Side-chain replacements in a minibinder against YbeY

The target is endoribonuclease YbeY from Chloroflexota.

Target sequence: MSIKVLNHKHEITMTRQQESIIRKAAEYTLYKENSSSKNVHVVITDDEEMQTLNFKFKGENTVTDVLSFNNNTDNEQNWPPNDLEFENILGEVVICLPQVVRQSLNKNVNLSRELALLTIHGILHLLGYDHETQNEEYIMFGKTSNILNKIYPNE

Starting minibinder: HLSPAQLRYNRKASEQYAAMAFVYLKAYRETGNPDLKELFRRKLEEFKELIKNAIPVPDDAAIVKELEEEIAQ

Predicted structure:
């Protein structure tokens, strides 16, 4: 598996520890979901880009914390380039770091733990888990909590 | 004349731009929203300009070819 944590915004500072926890969270989630052969890009962005994406994609003119974009489309439109390991790319998880910072402060939780939680959640979305119903939401939060407790035992 | 450090920086940046181009493409294909197609085009053009001044890798040509084929539709 290959987990790339990609930050293209000069204004956004991400520590090596934060990058490492995102990578660990993604790798462990794929492992627990029997998807260790899959590759994922975690793309770090800012408020402006996330708001634009969220508006154009979901019709919501707000900043959000995480969006996921999987390759699981109809096979006739699959994206199979032979380079950059695209054959096994599950998709992209887009995280707005400034929003995650603000919400971790508002919730009084550790930023690295919040980043791990959102990464796990985003990966589960890429794997086809959903939370459109209360039952789906319960299952998905249960999986997220279980994985997060393995990364942050005794929290 | 770009320094080796600038070439390495541009290489790392180019990976991020390619990833965002794929994000915009997938969002466009799911929604049909032409604004997302335009964001895809802009990010692809930025990627193409950036790789001119980055440490070259074989994948660049394949990425450009594939994404340009998607624009042509």
């Amino acid at each position: 598996m290959s987990i790339k944590v990609l930050n293209h915004k000069h204004e956004i500072t991400m520590t090596r520890q934060q990058e490492s926890i995102i990578r660990k969270a993604a790798e462990y989630t794929l492992y627990k979901e029997n998807s260790s052969s899959k590759n994922v890009h975690v793309v770090i962005t800012d408020d402006e880009e996330m708001q634009t994406l969220n508006f154009k994609f979901k019709g919501e003119n707000t900043v959000t914390d995480v969006l996921s974009f999987n390759n699981n489309t109809d096979n006739e439109q699959n994206w199979p380039p032979n380079d950059l390991e695209f054959e096994n790319i599950l998709g992209e998880v887009v995280i707005c770091l400034p929003q995650v910072v603000r919400q971790s402060l508002n919730k009084n939780v550790n930023l690295s733990r919040e980043l791990a939680l959102l990464t796990i959640h985003g990966i589960l979305h890429l794997l086809g888990y959903d939370h459109e119903t209360q039952n789906e939401e319960y299952i998905m939060f249960g999986k997220t909590s279980n994985i997060l407790n393995k990364i942050y035992p005794n929290e | 004349h770009l320094s080796p450090a600038q070439l390495r920086y541009n290489r790392k940046a180019s990976e991020q731009y390619a990833a965002m181009a794929f994000v915009y493409l997938k969002a466009y294909r799911e929604t049909g929203n032409p604004d997302l197609k335009e964001l895809f085009r802009r990010k692809l053009e930025e990627f193409k300009e950036l790789i001119k001044n980055a440490i070259p890798v074989p994948d660049d040509a394949a990425i450009v070819k594939e994404l340009e084929e998607e624009i042509a539709q």

Every structure and binding effect described here is a computational prediction, not a measurement.

The first design makes the binder replacement D59G, and predicted affinity is essentially unchanged. D59 sits in a loop near the target's D83. Glycine removes that pairing of like charges, but the binder shifts and its F22 leaves target F86, which may cancel any benefit. The starting design remains the current lead.

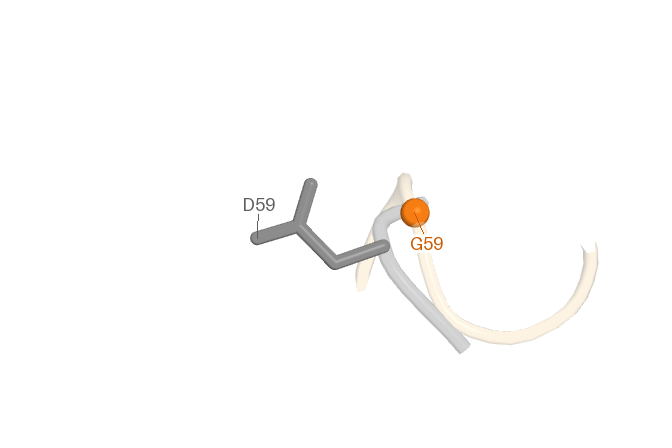
D59G, with the old binder overlaid on the new pose; close-ups show old side chains in gray, new ones in orange and any nearby target residues in blue. Here and below, any dashes link polar atoms that lie close in one sampled model; a bond that most other predictions lack is treated as absent in the text.

Y9H/V23R, both in helix 1, scores below the current lead. Y9 rests against target H10, while V23 fits among target L53, F69, E92 and V94. Arginine is plausibly too long and charged for that mostly nonpolar patch, but the model cannot place this design reliably, and either replacement could be responsible.

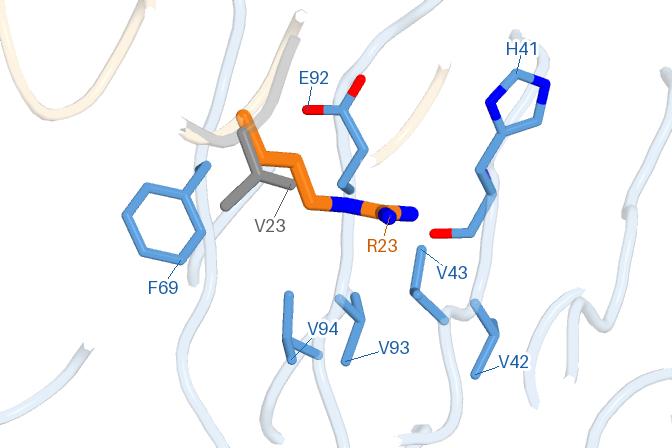
V23R overlaid on the earlier pose, near target V43, F69, E92 and V94.

With K26H/A27F in helix 1, predicted affinity falls sharply. K26 forms a salt bridge with target E92 and a hydrogen bond to N71, and A27 lies against target F57 and F69. No dependable binding arrangement emerges after the change. Histidine may lack the reach and charge required, or phenylalanine may crowd a space suited to alanine.

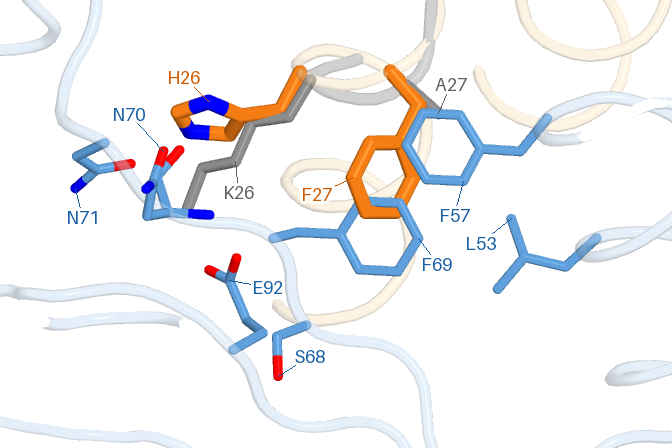
K26H/A27F overlaid on the earlier pose, near target F57, F69, N71 and E92.

Q6E/L44A brings a large predicted loss. Neither Q6 in helix 1 nor L44 in helix 2 touches the target consistently, yet the binder's placement becomes uncertain. The contacts do not explain this, although trimming a leucine could weaken the binder's own fold.

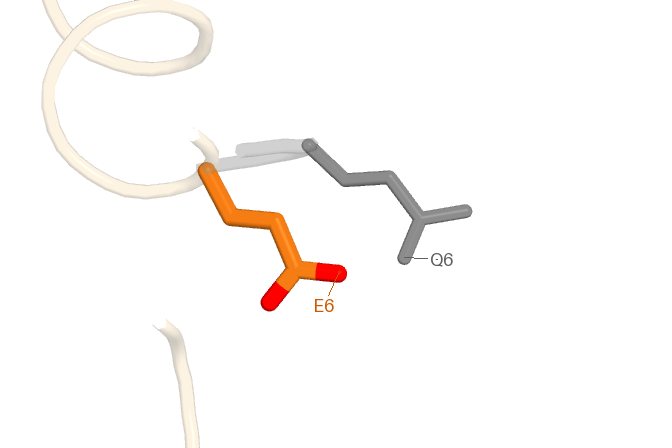
Q6E overlaid on the earlier pose, with no target residue close enough to draw.

V23L/E30F is less likely to bind, by the model. Both replacements enlarge helix 1 side chains that already meet the target, V23 around target L53 and F69, and E30 at target F57. Crowding is a possible cause, but the model gives no trustworthy complex in which to check it.

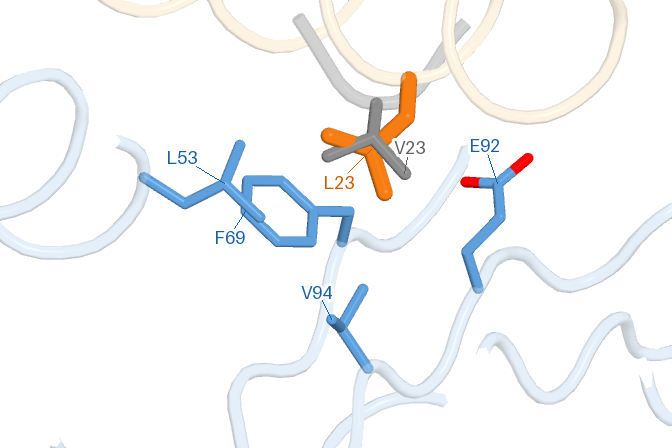
V23L with target L53, F69, E92 and V94.

M20Q scores about level with the current lead and is not kept. In helix 1, M20 packs against target V43 and E49. The glutamine design docks differently, with Q20 hydrogen bonding to target N71, E92 and the backbone of F69 and N70. New hydrogen bonds need not bring a net benefit, since polar groups give up water to form them.

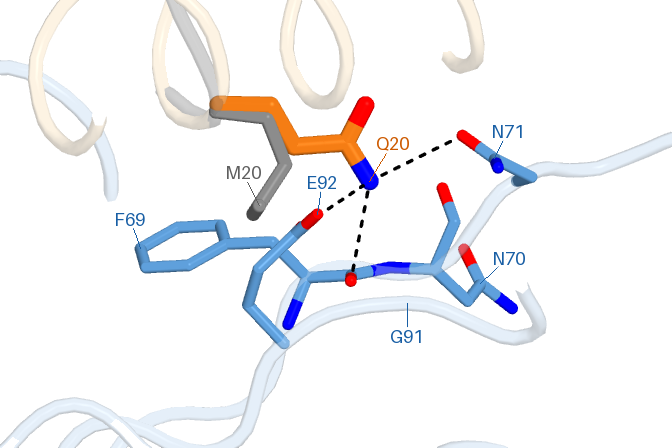
M20Q near target F69, N70, N71 and E92, with the old binder overlaid on the new pose.

D35E makes little difference to predicted affinity. D35, in helix 2, forms a salt bridge with target K56. The longer glutamate keeps the charge, but pairs with target K4 in a different binding arrangement. Even a conservative replacement can relocate a modelled binder.

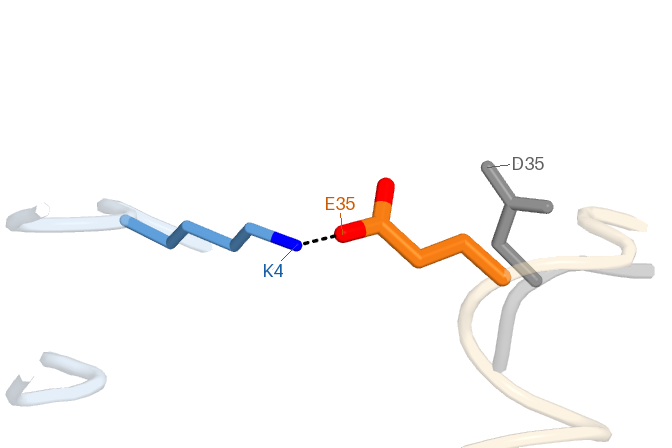
D35E beside target K4, with the old binder overlaid on the new pose.

D35T is about as likely to bind as the current lead, by the model. Neutral threonine cannot make the salt bridge to target K56, and it finds no lasting partner in the new pose the binder adopts.

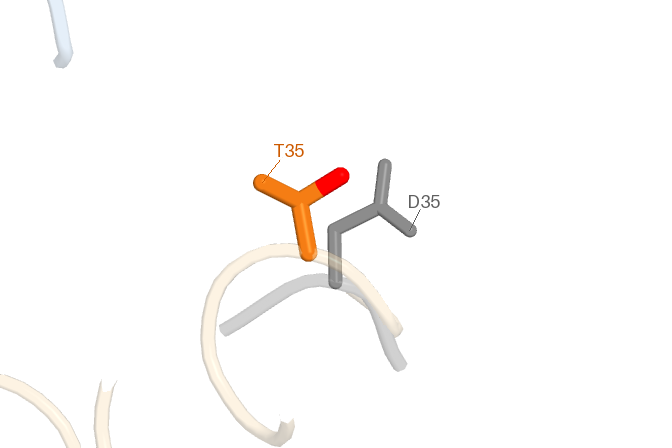
D35T, with the old binder overlaid on the new pose and no target residue nearby.

With D35S, predicted affinity again holds steady. Serine also loses target K56, without a substitute, and the binder docks differently. The model thus seems not to need aspartate here for a comparable result, though it may help set the pose. None of these replacements at D35 is carried forward.

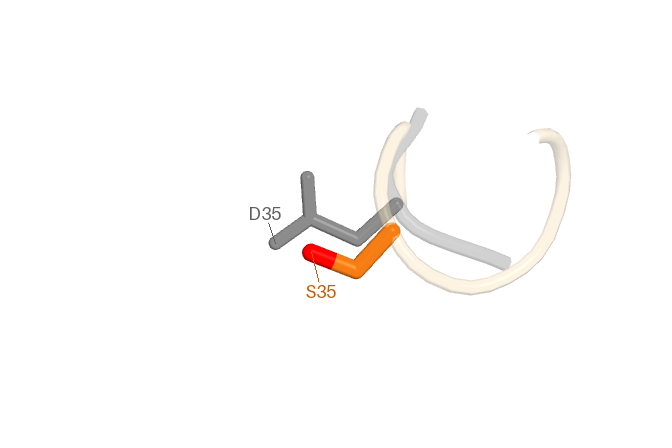
D35S, with the old binder overlaid on the new pose and no target residue in range.

I55E gives a large predicted gain and becomes the current lead. This loop position has no consistent target contact as either residue, and binder F22 loses its contact with target F86, so the contacts leave the gain unexplained. Glutamate may simply suit the loop better than a hydrophobic side chain does.

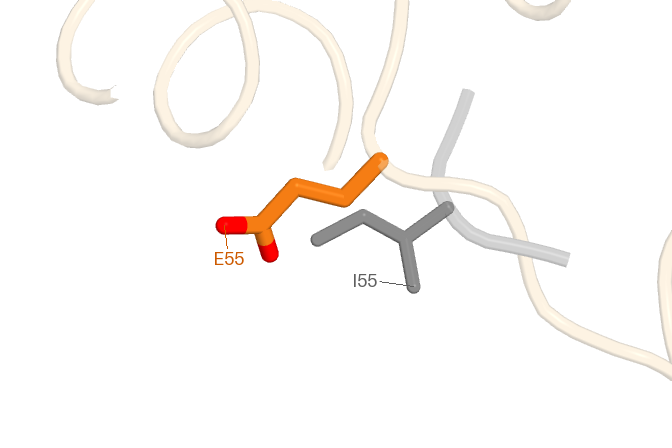
I55E, with no target residue close enough to draw.

Y17H, made on the I55E design, lowers predicted affinity. In the current lead, this helix 1 tyrosine has no stable partner on the target. Histidine hydrogen bonds to target N71, but only as part of a different pose, which is apparently less favorable overall.

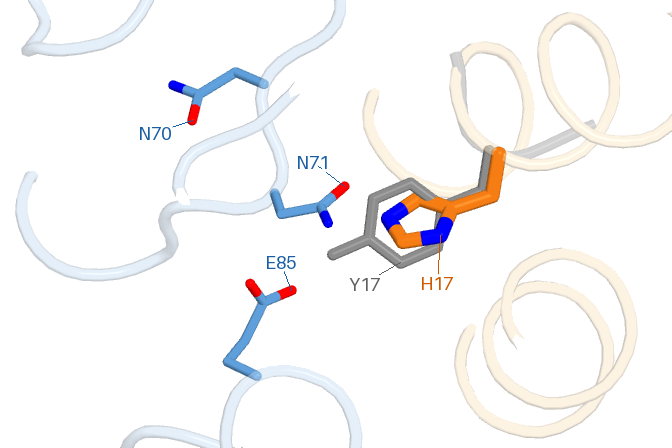
Y17H near target N70, N71 and E85, with the old binder overlaid on the new pose.

L36F scores far below the current lead. L36, in helix 2, lies against target K56, whereas F36 meets target L6 and H8 in a rearranged complex. The larger, rigid ring may fit the original site less comfortably than leucine.

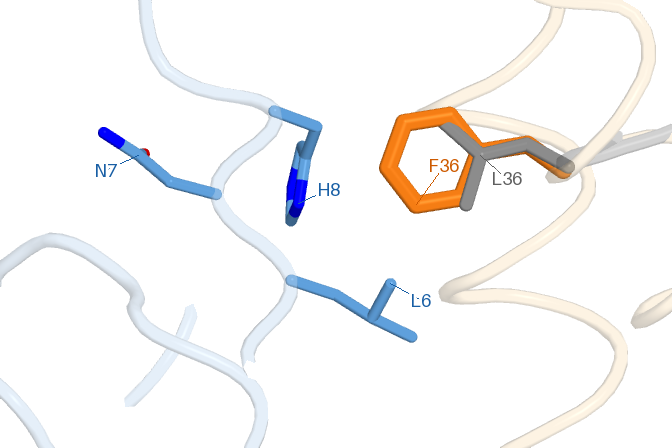
L36F near target L6, N7 and H8, with the old binder overlaid on the new pose.

For E15L/Q16Y in helix 1, predicted affinity falls steeply. E15 only grazes target L6, and leucine packs against it. Q16 contacts target L6 and V43 and hydrogen bonds to the I44 backbone, while tyrosine contacts target H8 and V43 and bonds to E49. The binder shifts, and its L39 loses target T52. This design alone cannot separate the two effects.

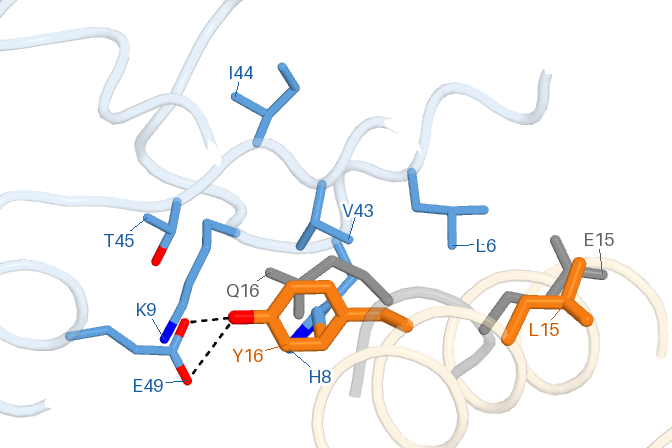
E15L/Q16Y with target L6, H8, V43, I44 and E49.

Q16Y alone raises predicted affinity greatly and joins I55E in the current lead. Tyrosine gives up glutamine's backbone bond but lies against target N7, H8, V43 and T45 and hydrogen bonds to T45 and E49. A broad ring with a polar tip seems to suit this mixed surface. Binder Y24 also gains contact with target E49, and binder E15 forms a salt bridge with target K4. Leucine cannot make that bridge, which may be why adding E15L to Q16Y is so costly.

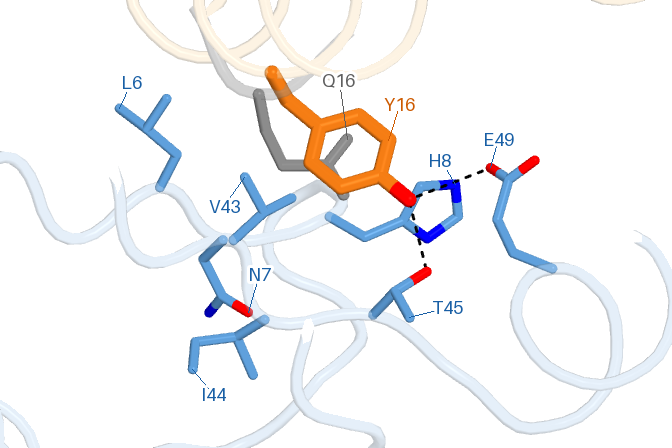
Q16Y with target N7, H8, V43, T45 and E49.

L39N produces no clear predicted gain or loss and is not kept. This helix 2 position trades packing against target T52 for a hydrogen bond to target K56, which loses its salt bridge with binder D35. Binder A62 also reaches target F86. The exchanges appear to balance.

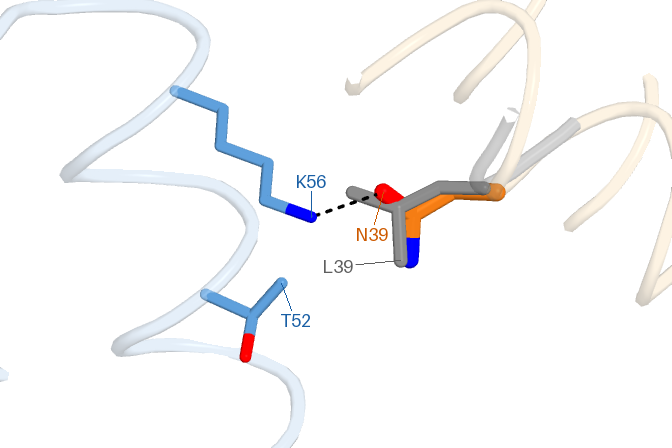
L39N with target T52 and K56.

D59H/E66F scores above the current lead, and both replacements are carried forward. In the loop, histidine removes the like-charge pairing with target D83 and rests against F86. In helix 3, E66's packing and hydrogen bond with target W79 give way to a phenylalanine against target P81. Binder Y9 gains packing with target K9 but loses a hydrogen bond to H10. Either new ring could be helping, and since D59G made little difference, charge removal alone is probably not the explanation.

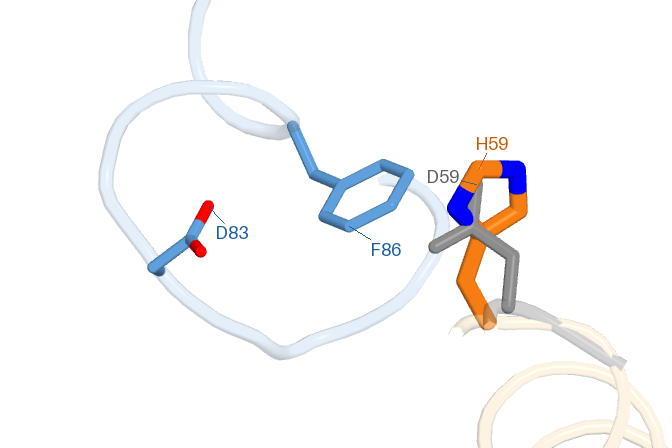
D59H with target D83 and F86.

M20K results in a predicted loss. Lysine keeps methionine's contacts with target V43 and E49 and adds a salt bridge to E49. However, binder Y16 loses its hydrogen bonds to target T45 and E49, turning to L6 and the I44 backbone. The new bridge seems to come at the expense of a more valuable neighboring interaction.

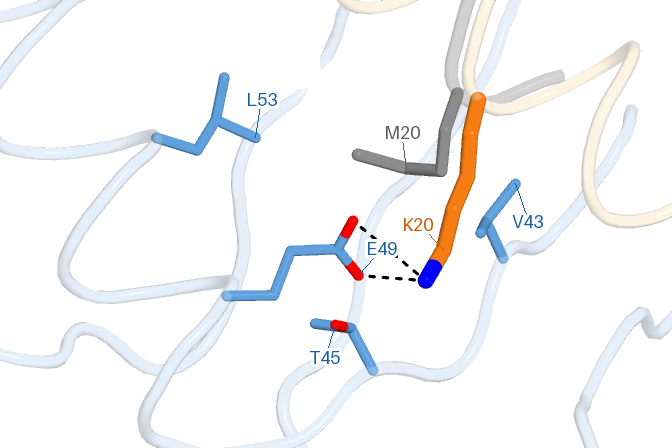
M20K with target V43, T45, E49 and L53.

Y9D/L36F is less likely to bind than the current lead, by the model. Aspartate loses tyrosine's packing against target K9 and H10 and its bond to the K9 backbone. F36 now reaches target L53 and F57 as well as K56, but binder N33 loses its bond to the target K56 backbone, and binder L39 leaves target T52. Both replacements may contribute, though only L36F has also been tested alone.

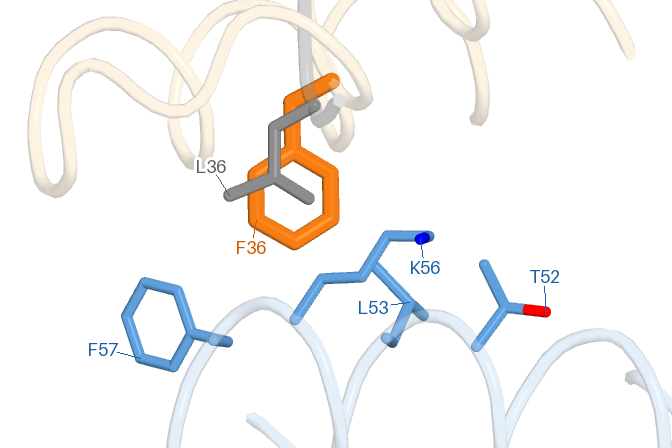
L36F with target T52, L53, K56 and F57.

A13S leaves predicted affinity about where it is and is not kept. This helix 1 alanine has no regular target contact, and serine only brushes target H8. Binder I63 and F66 pick up target L84 while binder F22 loses target W79, apparently an even trade.

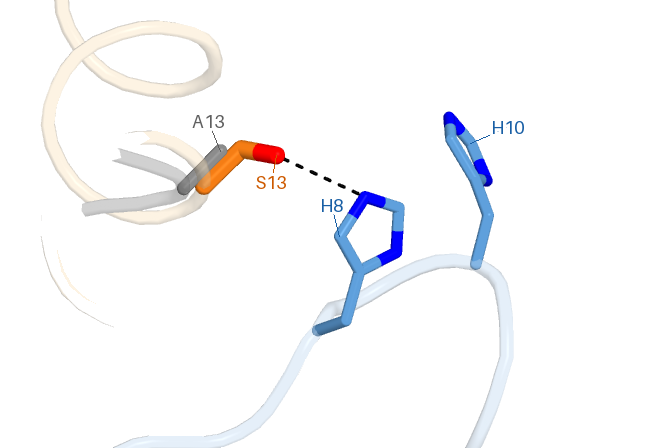
A13S with target H8 and H10.

The best design overall is Q16Y/I55E/D59H/E66F. It scores far above the start, and its interface is predicted with confidence.

Final sequence: HLSPAQLRYNRKASEYYAAMAFVYLKAYRETGNPDLKELFRRKLEEFKELIKNAEPVPHDAAIVKFLEEEIAQ

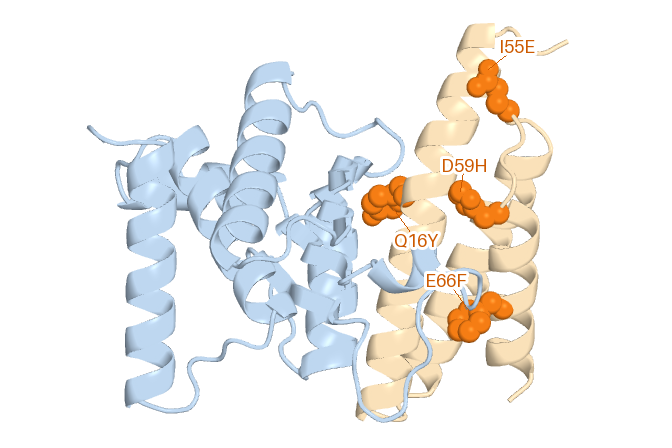
The final complex, with the target in pale blue, the binder in pale orange and the side chains that differ from the start as orange spheres.

Against this target, the predictions favor an interface carried mainly by binder helix 1. The clearest preference there is for tyrosine at position 16, reaching target T45 and E49, alongside glutamate at 15 facing target K4. The favored design also keeps uncharged M20, aromatic Y9, compact V23 and A27 against the patch formed by target L53, F57 and F69, and positive K26 opposite target E92. Support for Y9, V23, K26 and A27 comes only from paired replacements.

Elsewhere on the binder, the predictions favor leucine at 36 against target K56, glutamate at 55 despite its lack of contacts, and the combination of H59 and F66, whose rings meet target F86 and P81. Positions 13, 35 and 39 tolerate the polar replacements tried. The model argues against lysine at 20, histidine at 17, phenylalanine at 36, leucine at 15 beside Y16 and, more tentatively, extra bulk at 23 or 27. An added contact is best judged together with whatever it displaces.